A minibinder against a bacterial DapH/DapD/GlmU-related protein

An isoleucine near the C-terminus of the target, a bacterial DapH/DapD/GlmU-related protein, was the site's most distinctive residue: its backbone paired with a strand of the 86-residue starting binder, while a binder helix also lay against it. All structures and effects on binding described here were computed, not measured.

Target sequence: MIFKIFWFLRGILYMPFFGKYKFPSYIGKPVYIGNFHRIFISKRVRIFPGSRIEVVDDESSILFEENISIGQNFHITSGGQLIIGKDTTIAENVMITNIDHEYKEIGVHILKQPLIVKETKIGENCFIGFGAVIQAGTILGNHCIVGF

Starting binder: SPSSKKAFMIVIQQLEEGQKPDPVRVPGDKDPPEPPPLPADDAIRELEDSGASPDEVRELVAMIRKRAAAAPGKKTFFSILIVELN

That isoleucine was I145, and every residue numbered above 86 likewise belongs to the target. On the binder's first strand, I10, I12 and Q14 made backbone hydrogen bonds with G147, I145 and H143, and R25 in the following loop paired with I139. The second helix presented E56, E59, L60, M63 and R67 to a surface that included F127, I145 and G147. Each design was made from, and compared with, the best so far, called the working design.

Design 1, V26I+P27G, ranked about level with the starting binder. Loop residue 26 only grazed the target as either valine or isoleucine. Glycine exchanged the proline's packing against Q135 and T138 for a hydrogen bond from its backbone to T138. Farther away, R67 gained a bond to the H143 backbone, while E59 lost its hold on F127, G129 and F130. Gains and losses may have cancelled, and neither substitution was kept.

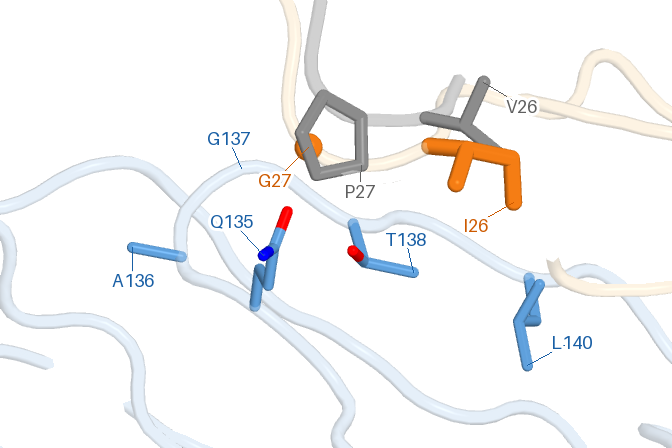
V26I+P27G is shown near target Q135, T138 and L140, with old side chains in gray, new ones in orange and target residues in blue. The close-ups each come from a single predicted structure, whose polar contacts are dashed; the text counts only contacts that most of the models share.

Design 2, P32K+M63E, was predicted to improve binding and became the working design. Loop position 32 had no lasting contact with the target before or after. On the helix, glutamate lay against F127 and I145 as methionine had, and Q13 lost its bond to the N142 backbone. Glutamate can rest its methylene groups on nonpolar residues while leaving its charge in water, which might suit a partly exposed position. Still, the contacts did not explain the gain, and neither substitution could be credited alone.

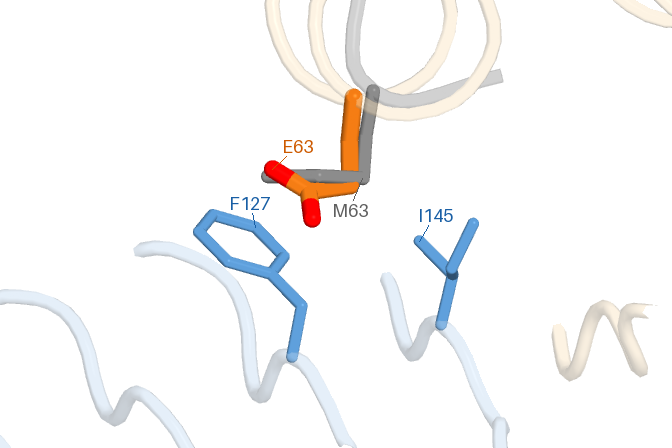
M63E is shown beside target F127 and I145.

Design 3 introduced R25S+R67K and ranked lower. Serine preserved the loop's backbone pairing and packing with I139. On the helix, lysine still reached I145 and the N125 backbone, but traded arginine's packing against N125 for another hydrogen bond to it. The broad, flat end of arginine may have fitted there better, although so small a change in contacts left the cause uncertain. Both arginines stayed.

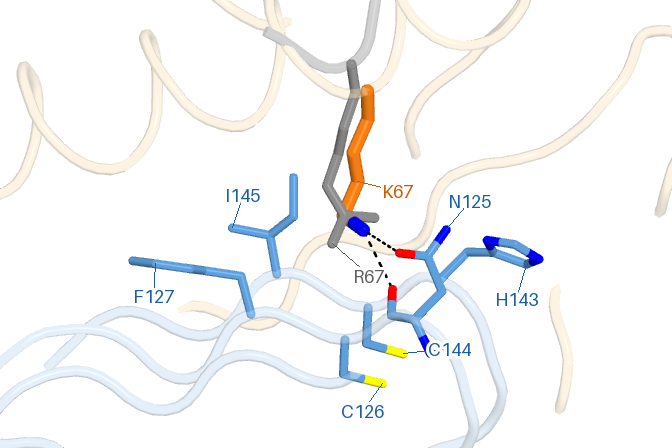
R67K is shown with target N125, F127, H143 and I145.

Design 4, I12L+Q14Y, was far inferior by the score and was dropped. Both strand positions kept their backbone bonds, leucine still met I145, and tyrosine added packing against H143. V11 and Q13 also gained contacts, whereas E59 no longer rested against F130. These changes did not account for so large a fall. One possibility is that β-branched isoleucine supported the strand better than leucine, but the tyrosine could equally have been responsible.

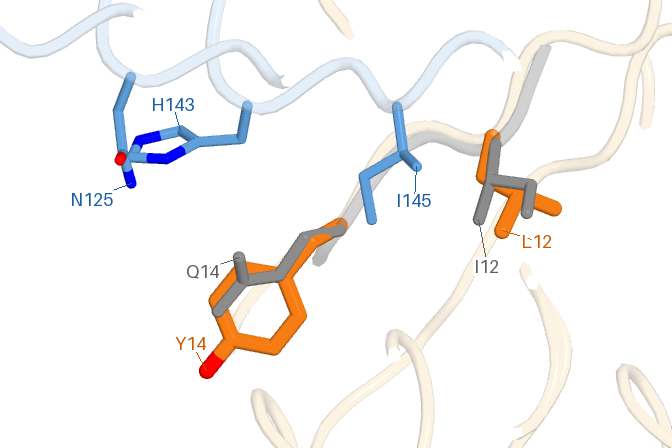
I12L+Q14Y is shown alongside target N125, H143 and I145.

Design 5, R25T+E63W, ranked far lower and was discarded. In the working design, R25 had paired with I139 and E63 had covered F127 and I145. The variant could not be placed reliably on the target, so there were no new contacts to compare. A bulky indole may have crowded the space between helix and target, though its effect could not be separated from that of threonine in the loop.

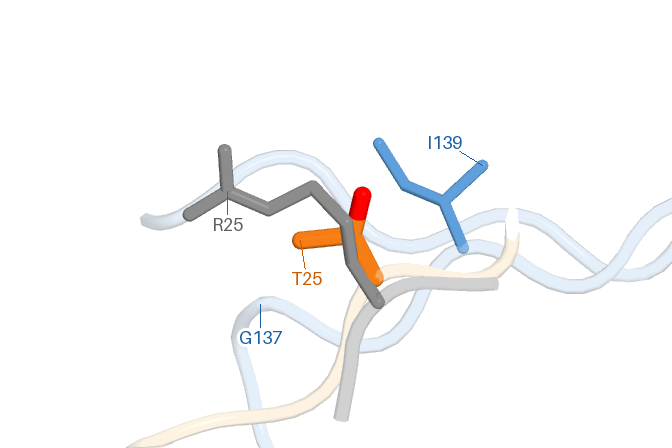
The site of R25T is shown with target G137 and I139.

Design 6, I10A+L60F, was predicted to impair binding severely. Alanine maintained the strand's backbone bond to G147. The phenylalanine on the helix spread across I145, V146 and G147, where leucine had met only G147, but E56 lost its bond to the F148 backbone and L85 lost its packing against F148. The ring may have displaced its neighbors, or the smaller alanine may have weakened the binder's own core. The pair was not carried forward.

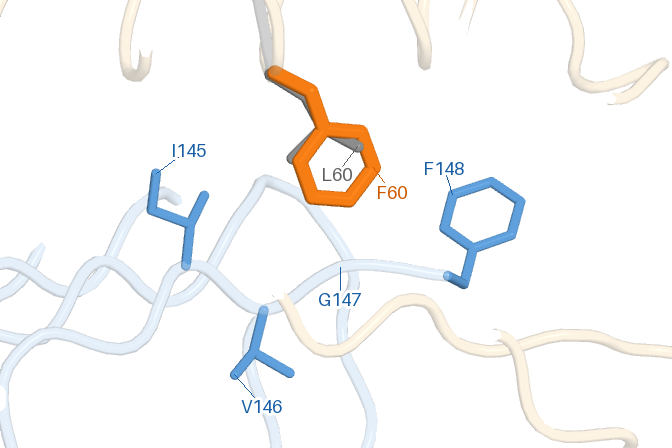
L60F is shown against the target segment from I145 to F148.

With R25N+R67K, design 7 ranked far below the working design and was set aside. Asparagine retained the loop's contacts with I139. Lysine kept I145 and the bond to the N125 backbone but no longer packed against N125, and E59 lost its packing against F130. Since design 3 differed only at position 25, asparagine appeared less suitable there than serine, at least alongside K67, even though both paired with the target in the same way.

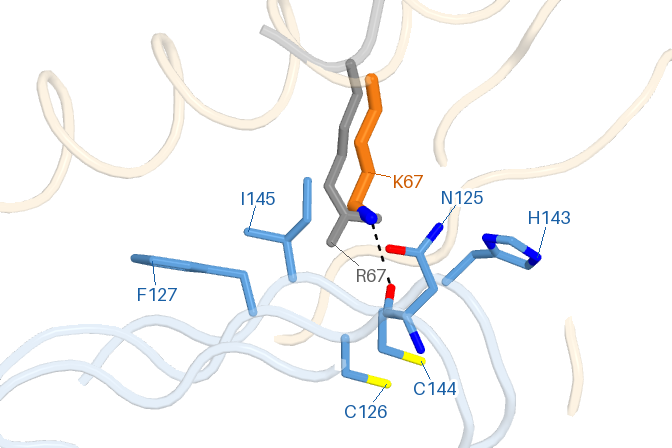
R67K is shown among target N125, C126, F127 and I145.

Design 8, P27S+I64F, proved greatly inferior by the score. In place of proline's packing against G137 and T138, serine formed hydrogen bonds with Q135 and T138, and neighboring G28 paired with the G137 backbone. Phenylalanine pressed against I145, which I64 had only brushed. The richer interface did not explain the result, and the cost may have lain in fitting a large ring beside the binder's helix. Neither substitution was retained.

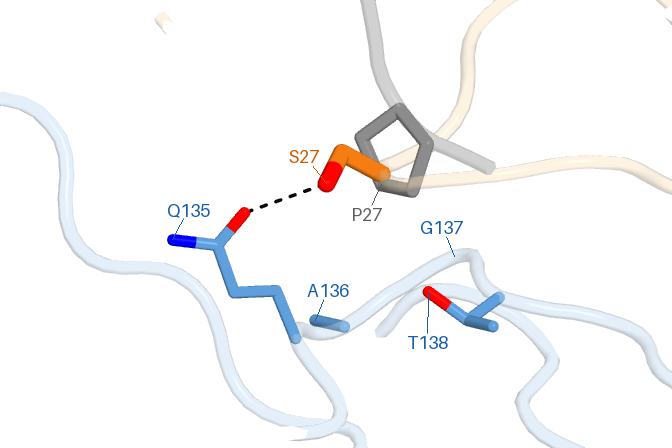
P27S is shown next to the target loop from Q135 to T138.

Design 9 combined A7V+E59K and was predicted to impair binding. Valine, just ahead of the first strand, turned a marginal contact with F148 into real packing. Lysine, however, only skimmed F130, whereas glutamate had lain against F127, G129 and F130 and bonded to the F130 backbone. A carboxylate can accept a hydrogen bond from a backbone NH and lysine cannot, which plausibly contributed. The working design was unchanged.

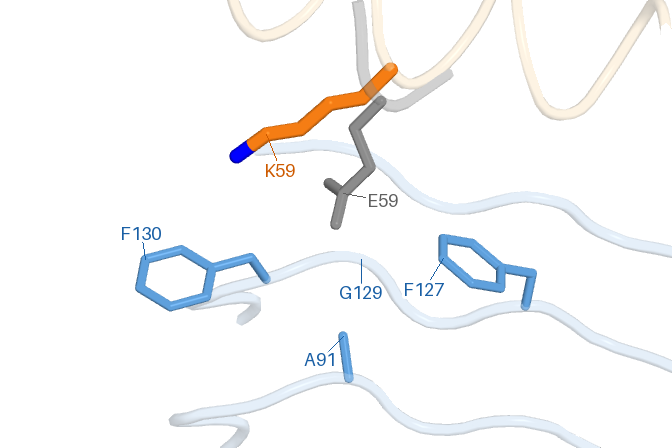
E59K is shown facing target F127, G129 and F130.

Design 10, M9Q+V26A, left predicted binding essentially unchanged. Glutamine kept the strand's packing against V146 and added a bond to the V133 backbone, while residue 26 stayed at the fringe of the site. V11 shifted from L140 to V146, L85 moved from F148 to Q135, and Q13 regained its bond to N142. A polar side chain thus seemed tolerable at position 9, but the pair offered no advantage and was not adopted.

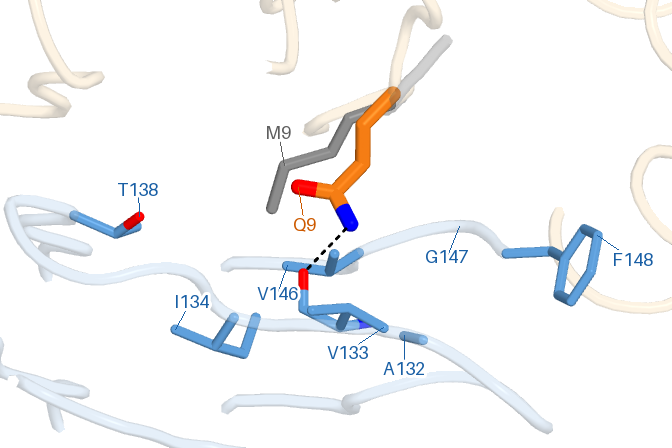
M9Q is shown with target V133, V146 and nearby residues.

Design 11, P27G+E56V, ranked higher and became the working design, adding both substitutions to P32K+M63E. Glycine replaced proline's packing against G137 and T138 with a bond from its backbone to T138. On the helix, valine stayed against G147 but gave up glutamate's packing and hydrogen bond with F148. A compact nonpolar residue may have suited the surface over G147, and glycine may have let the loop settle. P27G had brought no net gain with other partners in design 1, so the credit remained with the pair.

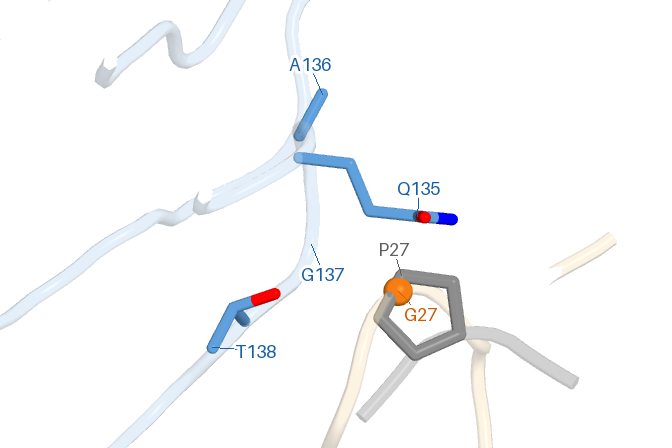
P27G is shown beside target Q135, G137 and T138.

Design 12, K30P+D31L, was about equal to the new working design by the score and was not kept. Neither loop position engaged the target steadily, with the charged residues or their nonpolar replacements, which probably explained the indifference. G27 lost its bond to T138 at no evident cost, suggesting that this bond was not essential.

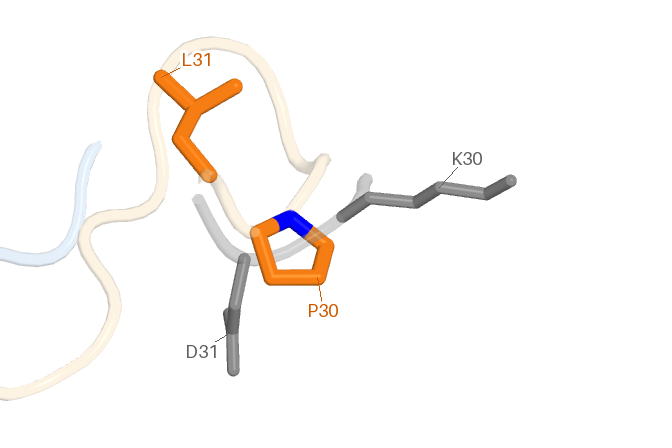
K30P+D31L is shown in the binder loop, with no target residue close enough to be drawn.

For design 13, F78K+L85I, the prediction was a large loss of binding. F78, on the binder's second strand, had rested against I145, and lysine made no lasting target contact. Isoleucine at 85 left F148 and only brushed Q135. New packing by V11 against C144 and V146 evidently did not compensate. Removing hydrophobic cover while bringing a charge near a nonpolar patch was a likely cause, and both original residues stayed.

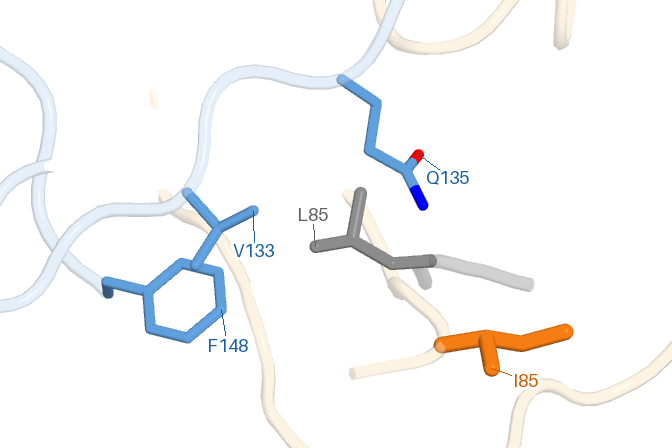
L85I is shown near target V133, Q135 and F148.

Design 14, I10L+V24L, ranked much lower and was rejected. Leucine at 10 preserved the backbone bond to G147, and leucine at loop position 24 reached L140 more fully than valine had. V11 and Q13 gained contacts, but G27 lost its bond to T138 and E59 came away from F127 and G129. Similar losses had been tolerated before, so they were an incomplete explanation. Both designs that replaced I10 fell sharply, hinting that its shape mattered, although each carried another substitution.

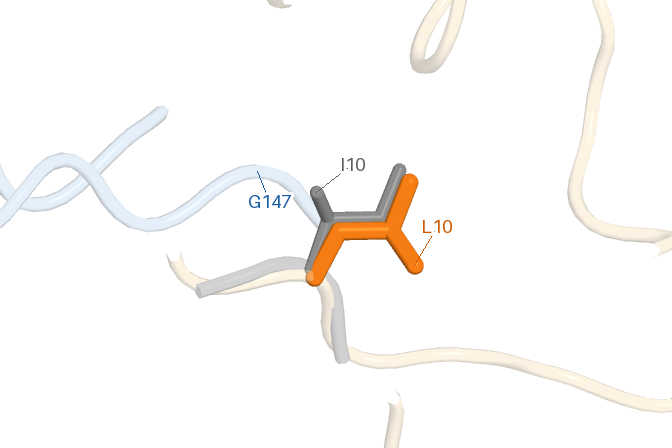
I10L is shown opposite target G147.

Design 15, E59N+E63N, was inferior by the score, so both helix glutamates remained. Asparagine at 63 still lay against F127 and I145. At 59 it made only glancing contact with F127, losing the packing along G129 and F130 and the bond to the F130 backbone. The shorter side chain probably could not reach that loop, though the removal of negative charge at either position may also have mattered.

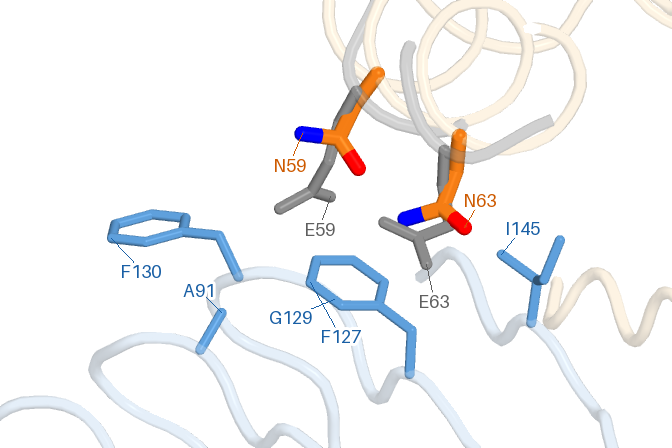
E59N+E63N is shown with target F127, G129, F130 and I145.

Design 16, E63L+L85I, was predicted to impair binding and was not taken forward. Leucine met F127 and I145 as glutamate had, and Q13 gained packing against C144, but E59 lost F127, G129 and its bond to the F130 backbone. Isoleucine at 85 again exchanged F148 for a faint contact with Q135. Either the disturbance along the helix or the change near the binder's C-terminus could have been responsible.

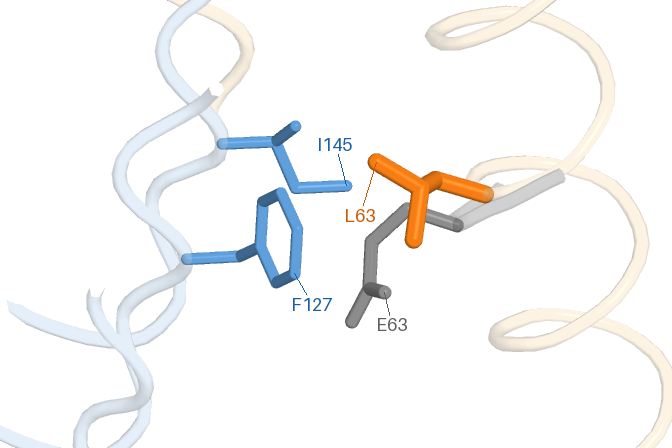
E63L is shown against target F127 and I145.

Design 17, L60R+F78M, ranked far lower and left the working design in place. Arginine stayed against G147 and added a bond to the F148 backbone, while V11 and Q13 gained packing along the target strand. Methionine, like lysine before it, failed to reproduce the contact of F78 with I145. This suggested that position 78 needed the ring's shape as well as hydrophobicity, although partly burying a charge at 60 may also have been costly.

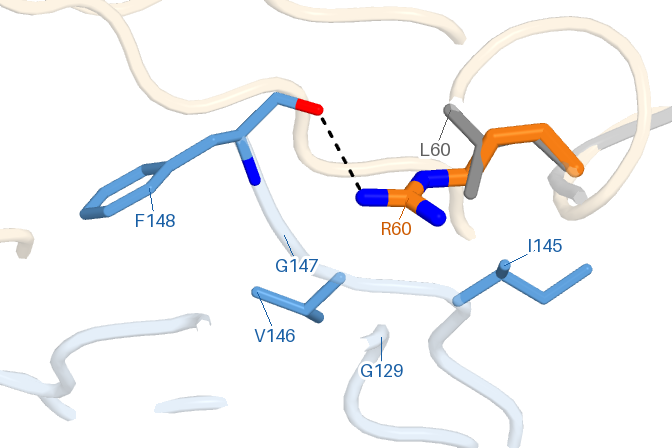
L60R is shown with target G129, I145, G147 and F148.

The best overall was design 11, which carried P27G+P32K+E56V+M63E relative to the start. It ranked higher than the starting binder, and its interface was predicted with confidence.

Final binder: SPSSKKAFMIVIQQLEEGQKPDPVRVGGDKDKPEPPPLPADDAIRELEDSGASPDVVRELVAEIRKRAAAAPGKKTFFSILIVELN

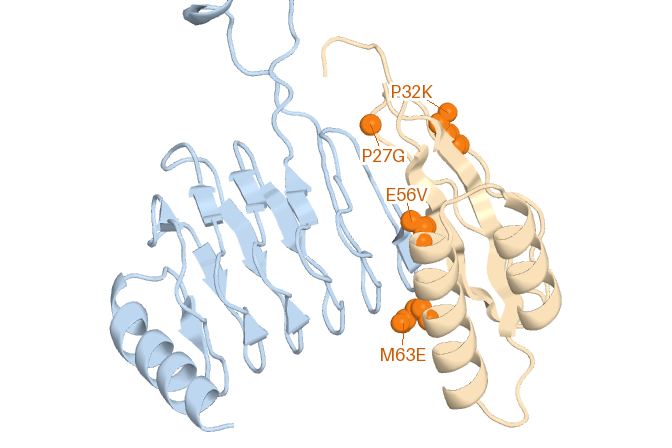
The whole final complex is shown with the target in pale blue, the binder in pale orange and the side chains that differ from the start as orange spheres.

Taken together, the predictions favored a binder that paired its backbone with target G147, I145 and H143 through positions 10, 12 and 14, and with I139 through position 25. Since substitutions came in pairs, the side-chain preferences were inferences. The best designs had β-branched isoleucines at 10 and 12, an aromatic F78 against I145, and L60 over G147, with V11 and L85 adding nonpolar contacts at L140 and F148. They also kept long polar side chains: E59 reaching the F130 backbone, R67 reaching N125, and R25 along I139. Glutamate at 63 was favored together with lysine at 32, and valine at 56 together with glycine at 27, while positions 9, 26, 30 and 31 tolerated the changes tried.

The predictions disfavored designs that put large aromatics at 14, 60, 63 or 64, brought positive charge to 59, 60 or 78, shortened residue 25 or 59, or swapped leucine and isoleucine at 10, 12 or 85. Added contacts alone were a poor guide, as several designs gained them and still ranked far lower.